# Side-chain changes in a minibinder against an ADP-ribosylation factor-like protein

A tyrosine on one of the target's helices is the landmark of this site. In the starting model, binder side chains gather around it and a binder loop hydrogen-bonds to it, while a largely hydrophobic patch lies alongside. The target is an ADP-ribosylation factor-like protein from Trypanosomatidae, and the 67-residue binder meets it with two helices and the loop between them. All structures and binding effects here come from computation rather than measurement.

Target sequence: MPQIVVYVLGAESSGKTDLVRQLEYLSKGKLLSVPTKCAPTMGQEVSALTVSASGGKRATMELRELGGSVVNTWESFIVSRKIKKTAAVKTKFFLLYVVDAAAPHQLPLASTVFRYLTEGSEATCAGWRALVVLQKCASADAMTQEEVKDYFADGKRREALCAVEADSWNGVGIGDVLQWLAEAAFHP

Starting binder: QDFSLYLKFLAGIANLNEPTFELLEWIARMTGNRRARRLYDRAKAAWDAGDEARARKLFNEAVEELQ

Predicted structure:
Amino acid sequence: MPQIVVYVLGAESSGKTDLVRQLEYLSKGKLLSVPTKCAPTMGQEVSALTVSASGGKRATMELRELGGSVVNTWESFIVSRKIKKTAAVKTKFFLLYVVDAAAPHQLPLASTVFRYLTEGSEATCAGWRALVVLQKCASADAMTQEEVKDYFADGKRREALCAVEADSWNGVGIGDVLQWLAEAAFHP
Amino acid sequence: QDFSLYLKFLAGIANLNEPTFELLEWIARMTGNRRARRLYDRAKAAWDAGDEARARKLFNEAVEELQ
């Protein structure tokens, strides 16, 4: 079984840390009923997540959350860690890209960074399975999946773009994210 | 609008590509900075012509102008 590493990226206050907490809780049985506010992630936070499939298959994933205030360092952080992982152990890399659906003013940077990291054979995250997580979707001001997708991909890439709506504070959509991670782990 | 994080990102990229040019153009337009817009135009023209070194120099100058 290959090692599985998931990078969790997104702007400061996008709800990345809340998402990781709810994924951890849901994987162990059920969501947090009374969530509390998380402190901003200042650098990296690493968590372990176990996912299951039918037939009793299980996989453990390492979730690497990178701080949203240091977007300029994400590429170098990821590149430096890829060199060691490819030498001895087969590693699969996945991307969870968290977007605050209630903050349209953040879309130009968020979409540019996503496209920069994922577009082209030379991109840092080239060939990674990626999920765009539209956080805070229960907000009255939340943008729809279709409104956001046009920013993140063009043409054929837009058709292939995976996105889910979530709201970690309200417990919405966490199961869809967990299911995507399980599918990615067992069906590469 | 505060573009400081945007410009910090653009100053740190290893490679130029279409998304990075689109963001730079958008910032120059939103700020009304005509010198940055002229630098962007020249950077994009150099990039489209395949002159990557000149495109990078002009791109970086536009980012500095906006900071």
């Amino acid at each position: 079984m290959p090692q599985i590493v998931v990078y969790v990226l997104g702007a400061e206050s996008s709800g990345k840390t809340d998402l990781v907490r709810q994924l951890e809780y849901l994987s162990k049985g059920k969501l947090l009923s009374v969530p509390t506010k998380c402190a901003p992630t200042m650098g990296q936070e690493v968590s372990a997540l176990t996912v299951s499939a039918s037939g009793g298959k299980r996989a453990t994933m390492e979730l690497r959350e990178l701080g949203g205030s240091v977007v300029n360092t994400w590429e170098s952080f990821i590149v430096s860690r890829k060199i060691k992982k490819t030498a001895a152990v087969k590693t699969k890399f996945f991307l969870l890209y968290v977007v605050d659906a209630a903050a349209p003013h953040q879309l130009p940077l968020a979409s540019t960074v996503f496209r920069y990291l994922t577009e082209g054979s030379e991109a840092t995250c080239a060939g990674w399975r990626a999920l765009v997580v539209l956080q805070k979707c229960a907000s009255a001001d939340a943008m729809t999946q279709e409104e956001v997708k046009d920013y993140f991909a063009d043409g054929k890439r837009r058709e292939a773009l995976c996105a889910v709506e979530a709201d970690s504070w309200n417990g919405v959509g966490i199961g869809d994210v967990l299911q995507w991670l399980a599918e990615a782990a067992f069906h590469p | 609008q505060d573009f400081s994080l945007y410009l910090k990102f653009l100053a740190g990229i290893a490679n130029l590509n279409e998304p990075t040019f689109e963001l730079l153009e958008w910032i120059a337009r939103m700020t009304g900075n005509r010198r940055a817009r002229r630098l962007y135009d020249r950077a994009k023209a150099a990039w489209d012509a395949g002159d990557e070194a000149r495109a990078r120099k002009l791109f970086n100058e536009a980012v500095e102008e906006l900071q």

Each step mutates the binder and is compared with the baseline, the best design up to that point.

## Step 1: F9G

Binder F9, in helix 1, rests against target V71, L109, V113 and Y116. Glycine here is predicted to diminish binding sharply. The variant has no reliable bound structure, probably because removing the ring empties a hydrophobic contact, and glycine may also loosen the helix. F9 stays.

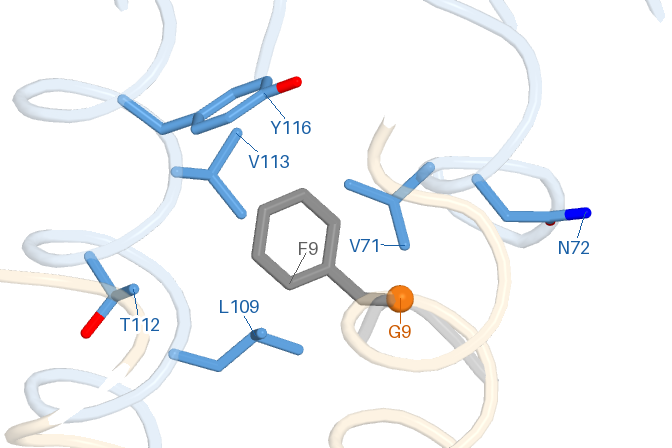
F9G laid onto the earlier pose, with the old side chain gray, the new residue orange and target residues, including V71, L109, V113 and Y116, blue. Each close-up shows one of several predicted models, with close polar atoms joined by dashes; the description keeps to bonds found in a majority of the models.

## Step 2: N15R

In the binder's loop, N15 hydrogen-bonds through its backbone to target Y116. Arginine is superior by the score and joins the baseline. R15 keeps that bond, adds one to the Y116 backbone and lies against the tyrosine. Its length likely lets it combine packing with hydrogen bonding.

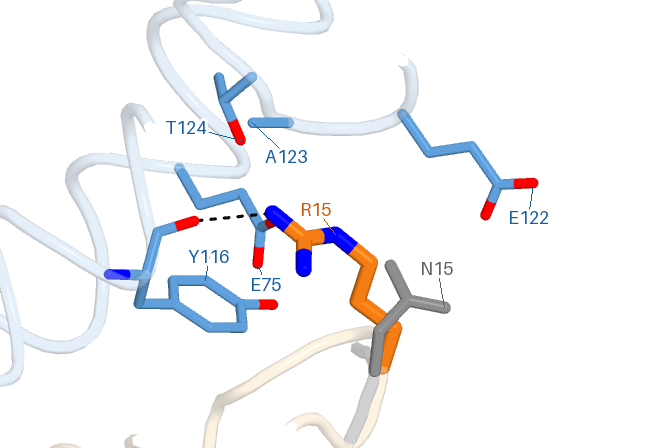
N15R with target E75, Y116, E122, A123 and T124.

## Step 3: L5Y

L5, early in binder helix 1, contacts target V71 and L109. The mutation is expected to reduce affinity, so leucine remains. Y5 retains both contacts, reaches target S69 and hydrogen-bonds to the backbone of target G68. These gains do not explain the result, though fitting the larger ring may carry a cost.

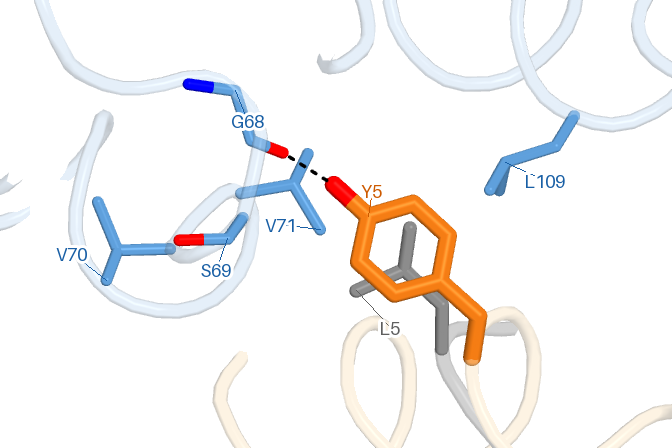
L5Y beside target G68, S69, V71 and L109.

## Step 4: I13F

Binder loop residue I13 leans on target Y116. Phenylalanine is far inferior by the score and is dropped. F13 only grazes target N72, while binder L5 loses target V71 and L109, and binder K8 loses N72. The bulky ring seems to disturb the seating of helix 1.

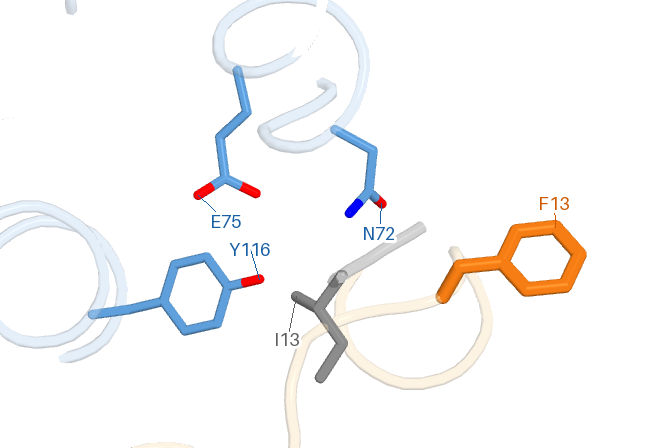
I13F with target N72, E75 and Y116.

## Step 5: L23F

From binder helix 2, L23 touches target T112. This mutation is predicted to boost binding greatly and is carried forward with R15. F23 spans target P108, L109 and T112, suggesting that a broad ring covers this patch better than leucine does. Binder N17 also gains a hydrogen bond to the target's Y116 backbone, and binder P19 now meets Y116.

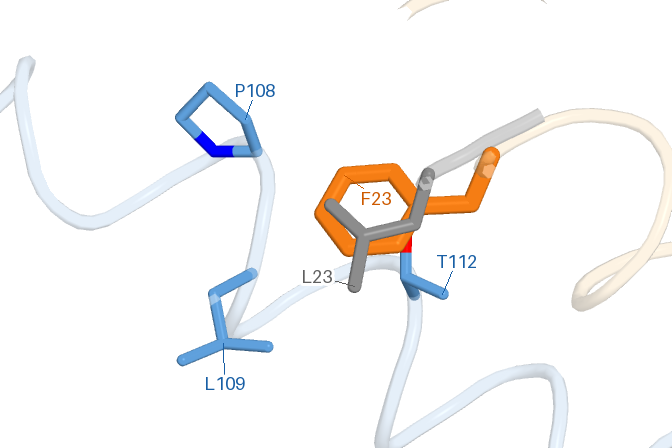
L23F alongside target P108, L109 and T112.

## Step 6: Y6M

Y6, in binder helix 1, contacts target L109 and hydrogen-bonds to the backbone of target H105. Methionine is predicted to be neutral, leaving the baseline unchanged. M6 keeps only the L109 contact, so the H105 bond appears dispensable. Elsewhere, contacts lost in step 5 return (binder L5 with target V71, binder K8 with target N72), while the Y116 contacts gained there disappear.

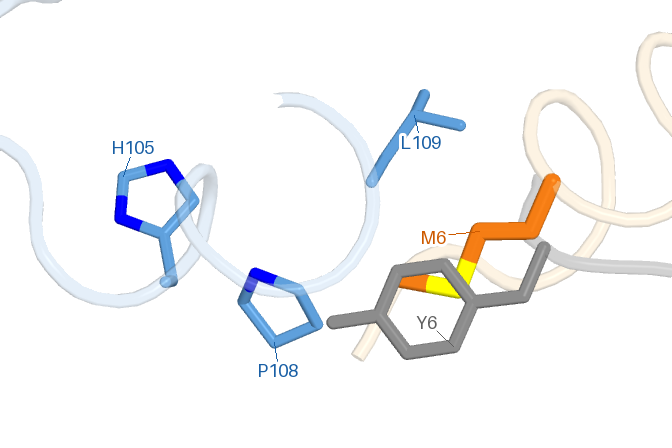
Y6M near target H105, P108 and L109.

## Step 7: F9Q

In the current baseline, binder F9 lies against target L109, V113 and Y116. Glutamine is predicted to be strongly deleterious and is not kept. Q9 hydrogen-bonds to the backbones of target S69 and V71 but retains only L109 of its former partners. Binder G12 gains a backbone bond to target N72, whereas binder A14 loses its bond to Y116 and F23 leaves target P108. The new polar contacts apparently cannot replace the ring's packing.

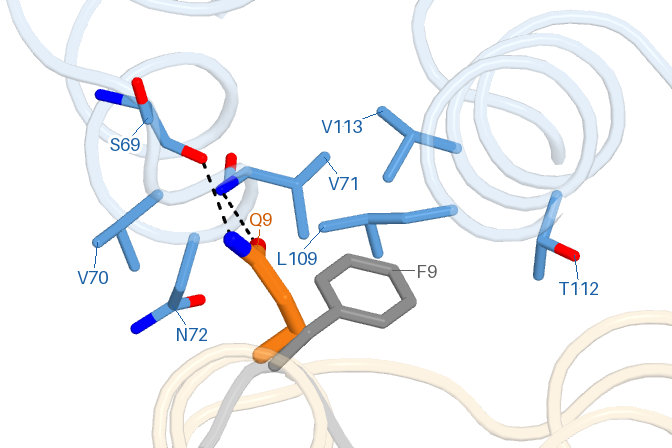
F9Q among target residues including S69, V71, L109 and V113.

## Step 8: N17Y

Binder loop residue N17 sits against target Y116 and hydrogen-bonds to its backbone. Tyrosine is expected to reduce affinity severely, so N17 stays. No dependable binding arrangement emerges, perhaps because the loop has too little room here for a ring.

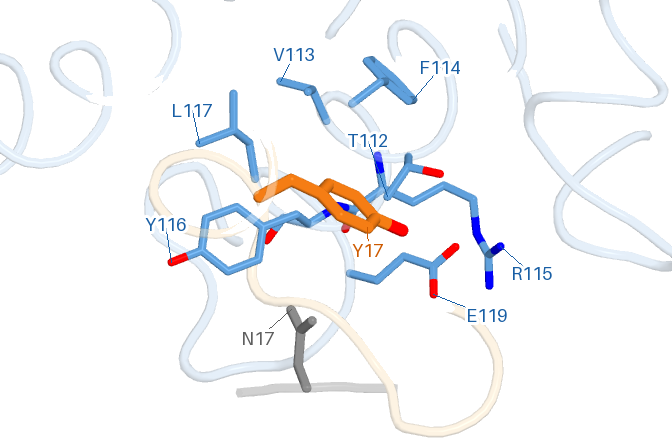
N17Y laid onto the earlier pose, near target residues including R115, Y116 and E119.

## Step 9: Y6S

Binder Y6 still contacts target L109 and bonds to the H105 backbone. Serine is predicted to be beneficial, joining R15 and F23 in the baseline. S6 merely brushes L109, and the contacts elsewhere shift just as they do with methionine. Since that mutation is neutral by the score, the shift alone cannot explain the gain. A small side chain may let helix 1 settle more comfortably.

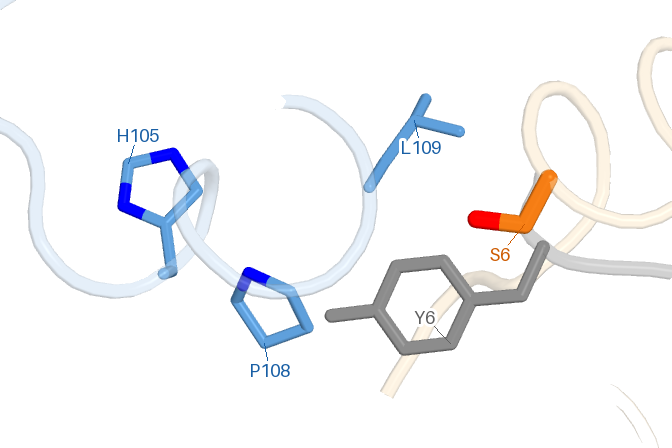
Y6S with target H105, P108 and L109.

## Step 10: F9K

Binder F9 again touches target V71 as well as L109, V113 and Y116. By the score, lysine is far inferior, and the baseline holds. The variant cannot be placed on the target with confidence, plausibly because it trades the ring for a charge in hydrophobic surroundings.

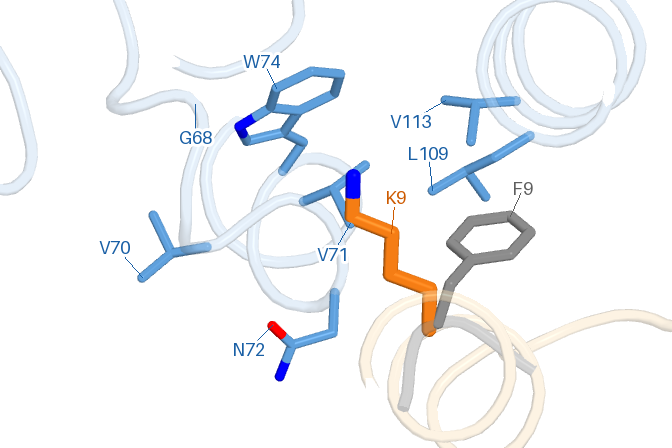
F9K laid onto the earlier pose, with target residues including V71, W74, L109 and V113.

## Step 11: I13A

In the binder's loop, I13 contacts target Y116. Alanine is expected to leave affinity about the same and is not adopted. A13 still reaches Y116, and binder P19 gains contact with it, while binder L5 and F9 lose target V71. Taken with I13F, this suggests that the position tolerates trimming much better than added bulk.

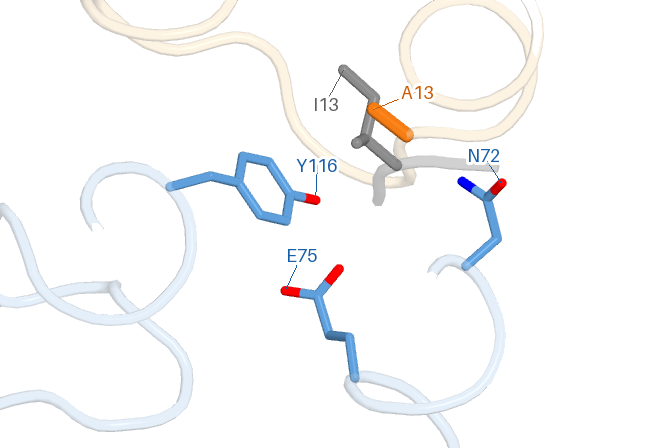
I13A beside target N72, E75 and Y116.

## Step 12: L5Q

Binder L5 rests on target V71 and L109. The change to glutamine is predicted to be neutral, and L5 is retained. Q5 makes only glancing contact with L109, so leucine's packing probably contributes little. Given L5Y, size may matter more here than polarity.

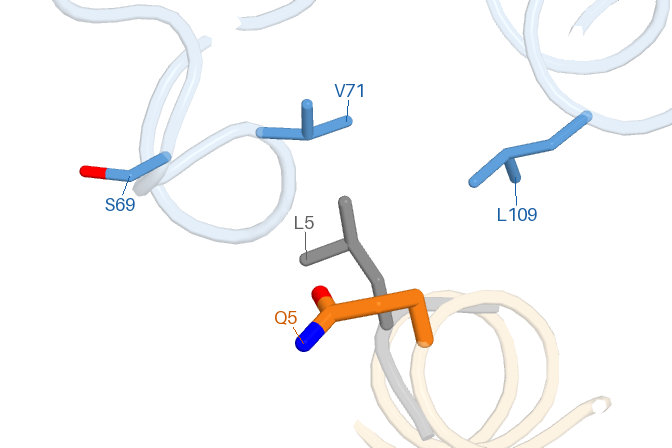
L5Q near target S69, V71 and L109.

## Step 13: S6T

Binder S6 has only marginal contact with target L109. Threonine is predicted to diminish binding greatly, so serine stays. T6 meets L109 more fully, which does not account for the loss. Nor does size alone, since the larger tyrosine and methionine are accommodated in earlier designs. Threonine's branch next to the backbone may fit poorly in this helix.

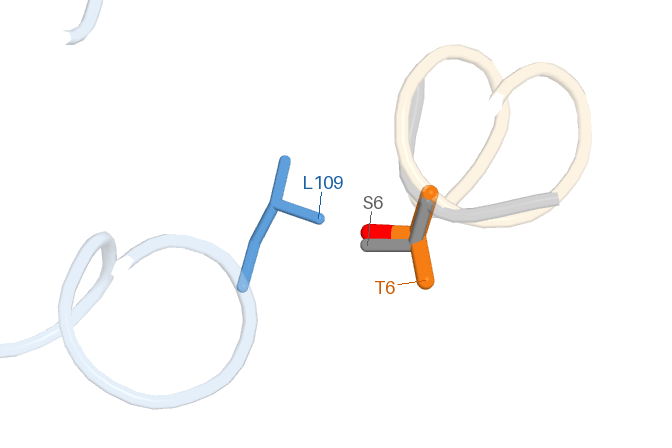
S6T next to target L109.

## Step 14: F23I

Binder F23 covers target P108, L109 and T112. Isoleucine is inferior by the score and is set aside. I23 holds L109 and T112 but, like the original leucine, misses P108. Reaching that proline is a likely source of the ring's advantage.

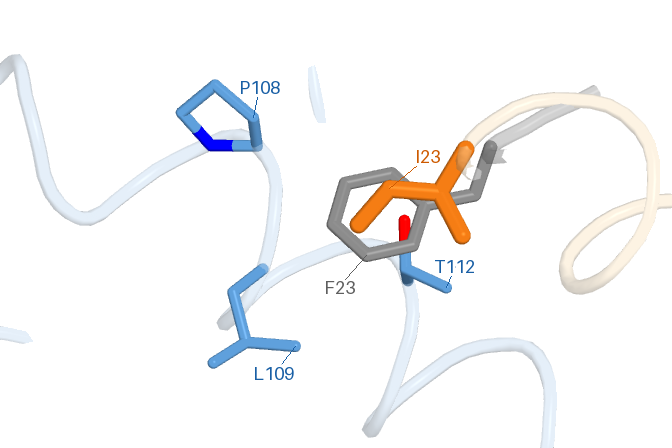
F23I with target P108, L109 and T112.

## Step 15: F9W

Binder F9 nestles among target V71, L109, V113 and Y116. Tryptophan is level by the score, so phenylalanine remains. W9 keeps those partners and adds target N72 and T112, while binder K8 loses N72. Either aromatic ring seems to fill the site adequately.

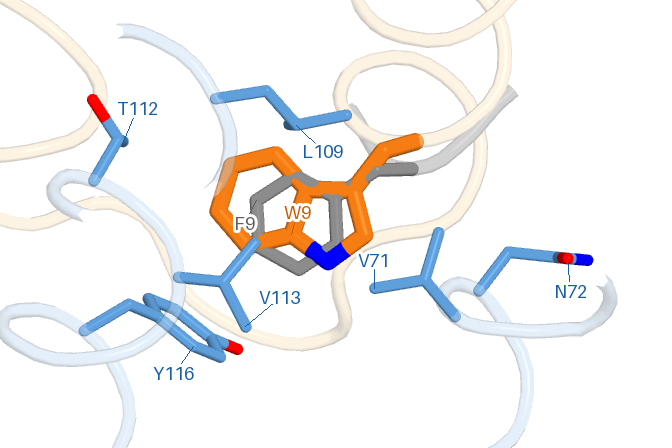
F9W amid target V71, N72, L109, T112, V113 and Y116.

## The resulting design: Y6S/N15R/L23F

The best design overall carries Y6S/N15R/L23F and is far superior to the start by the score.

Final binder: QDFSLSLKFLAGIARLNEPTFEFLEWIARMTGNRRARRLYDRAKAAWDAGDEARARKLFNEAVEELQ

Its interface is modelled with confidence. Beyond their Y116 contacts, binder R15 hydrogen-bonds to the backbone of target E122 and lies against A123, and the backbone of binder A14 bonds to target E75.

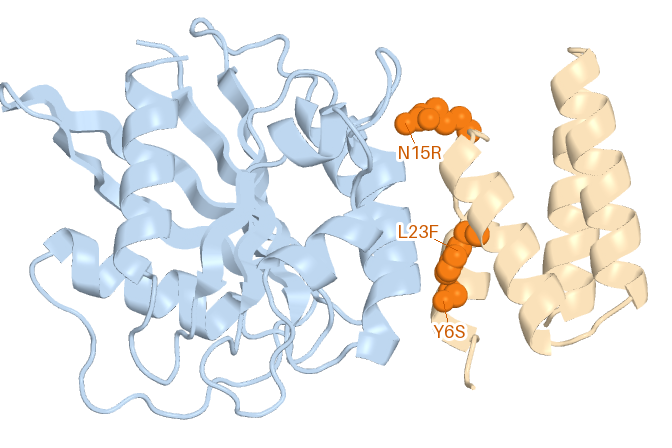
The final complex, with the target pale blue, the binder pale orange and side chains that differ from the start as orange spheres.

## What this target wants from a binder

The predictions favor aromatic rings on the hydrophobic patch: phenylalanine or tryptophan at binder position 9, between target V71 and Y116, and phenylalanine at 23, across target P108, L109 and T112. Around target Y116, they favor a loop offering backbone hydrogen bonds, with arginine at 15 and the compact asparagine at 17. Serine is the preferred residue among those tried at 6. Binder E22 forms a salt bridge with target R115, and binder W26 covers target P108, but neither is tested by mutation.

Binder position 5 tolerates glutamine and position 13 tolerates alanine. The predictions argue against glycine, glutamine or lysine at 9, threonine at 6, smaller aliphatic residues at 23, and aromatic bulk at 5, 13 or 17.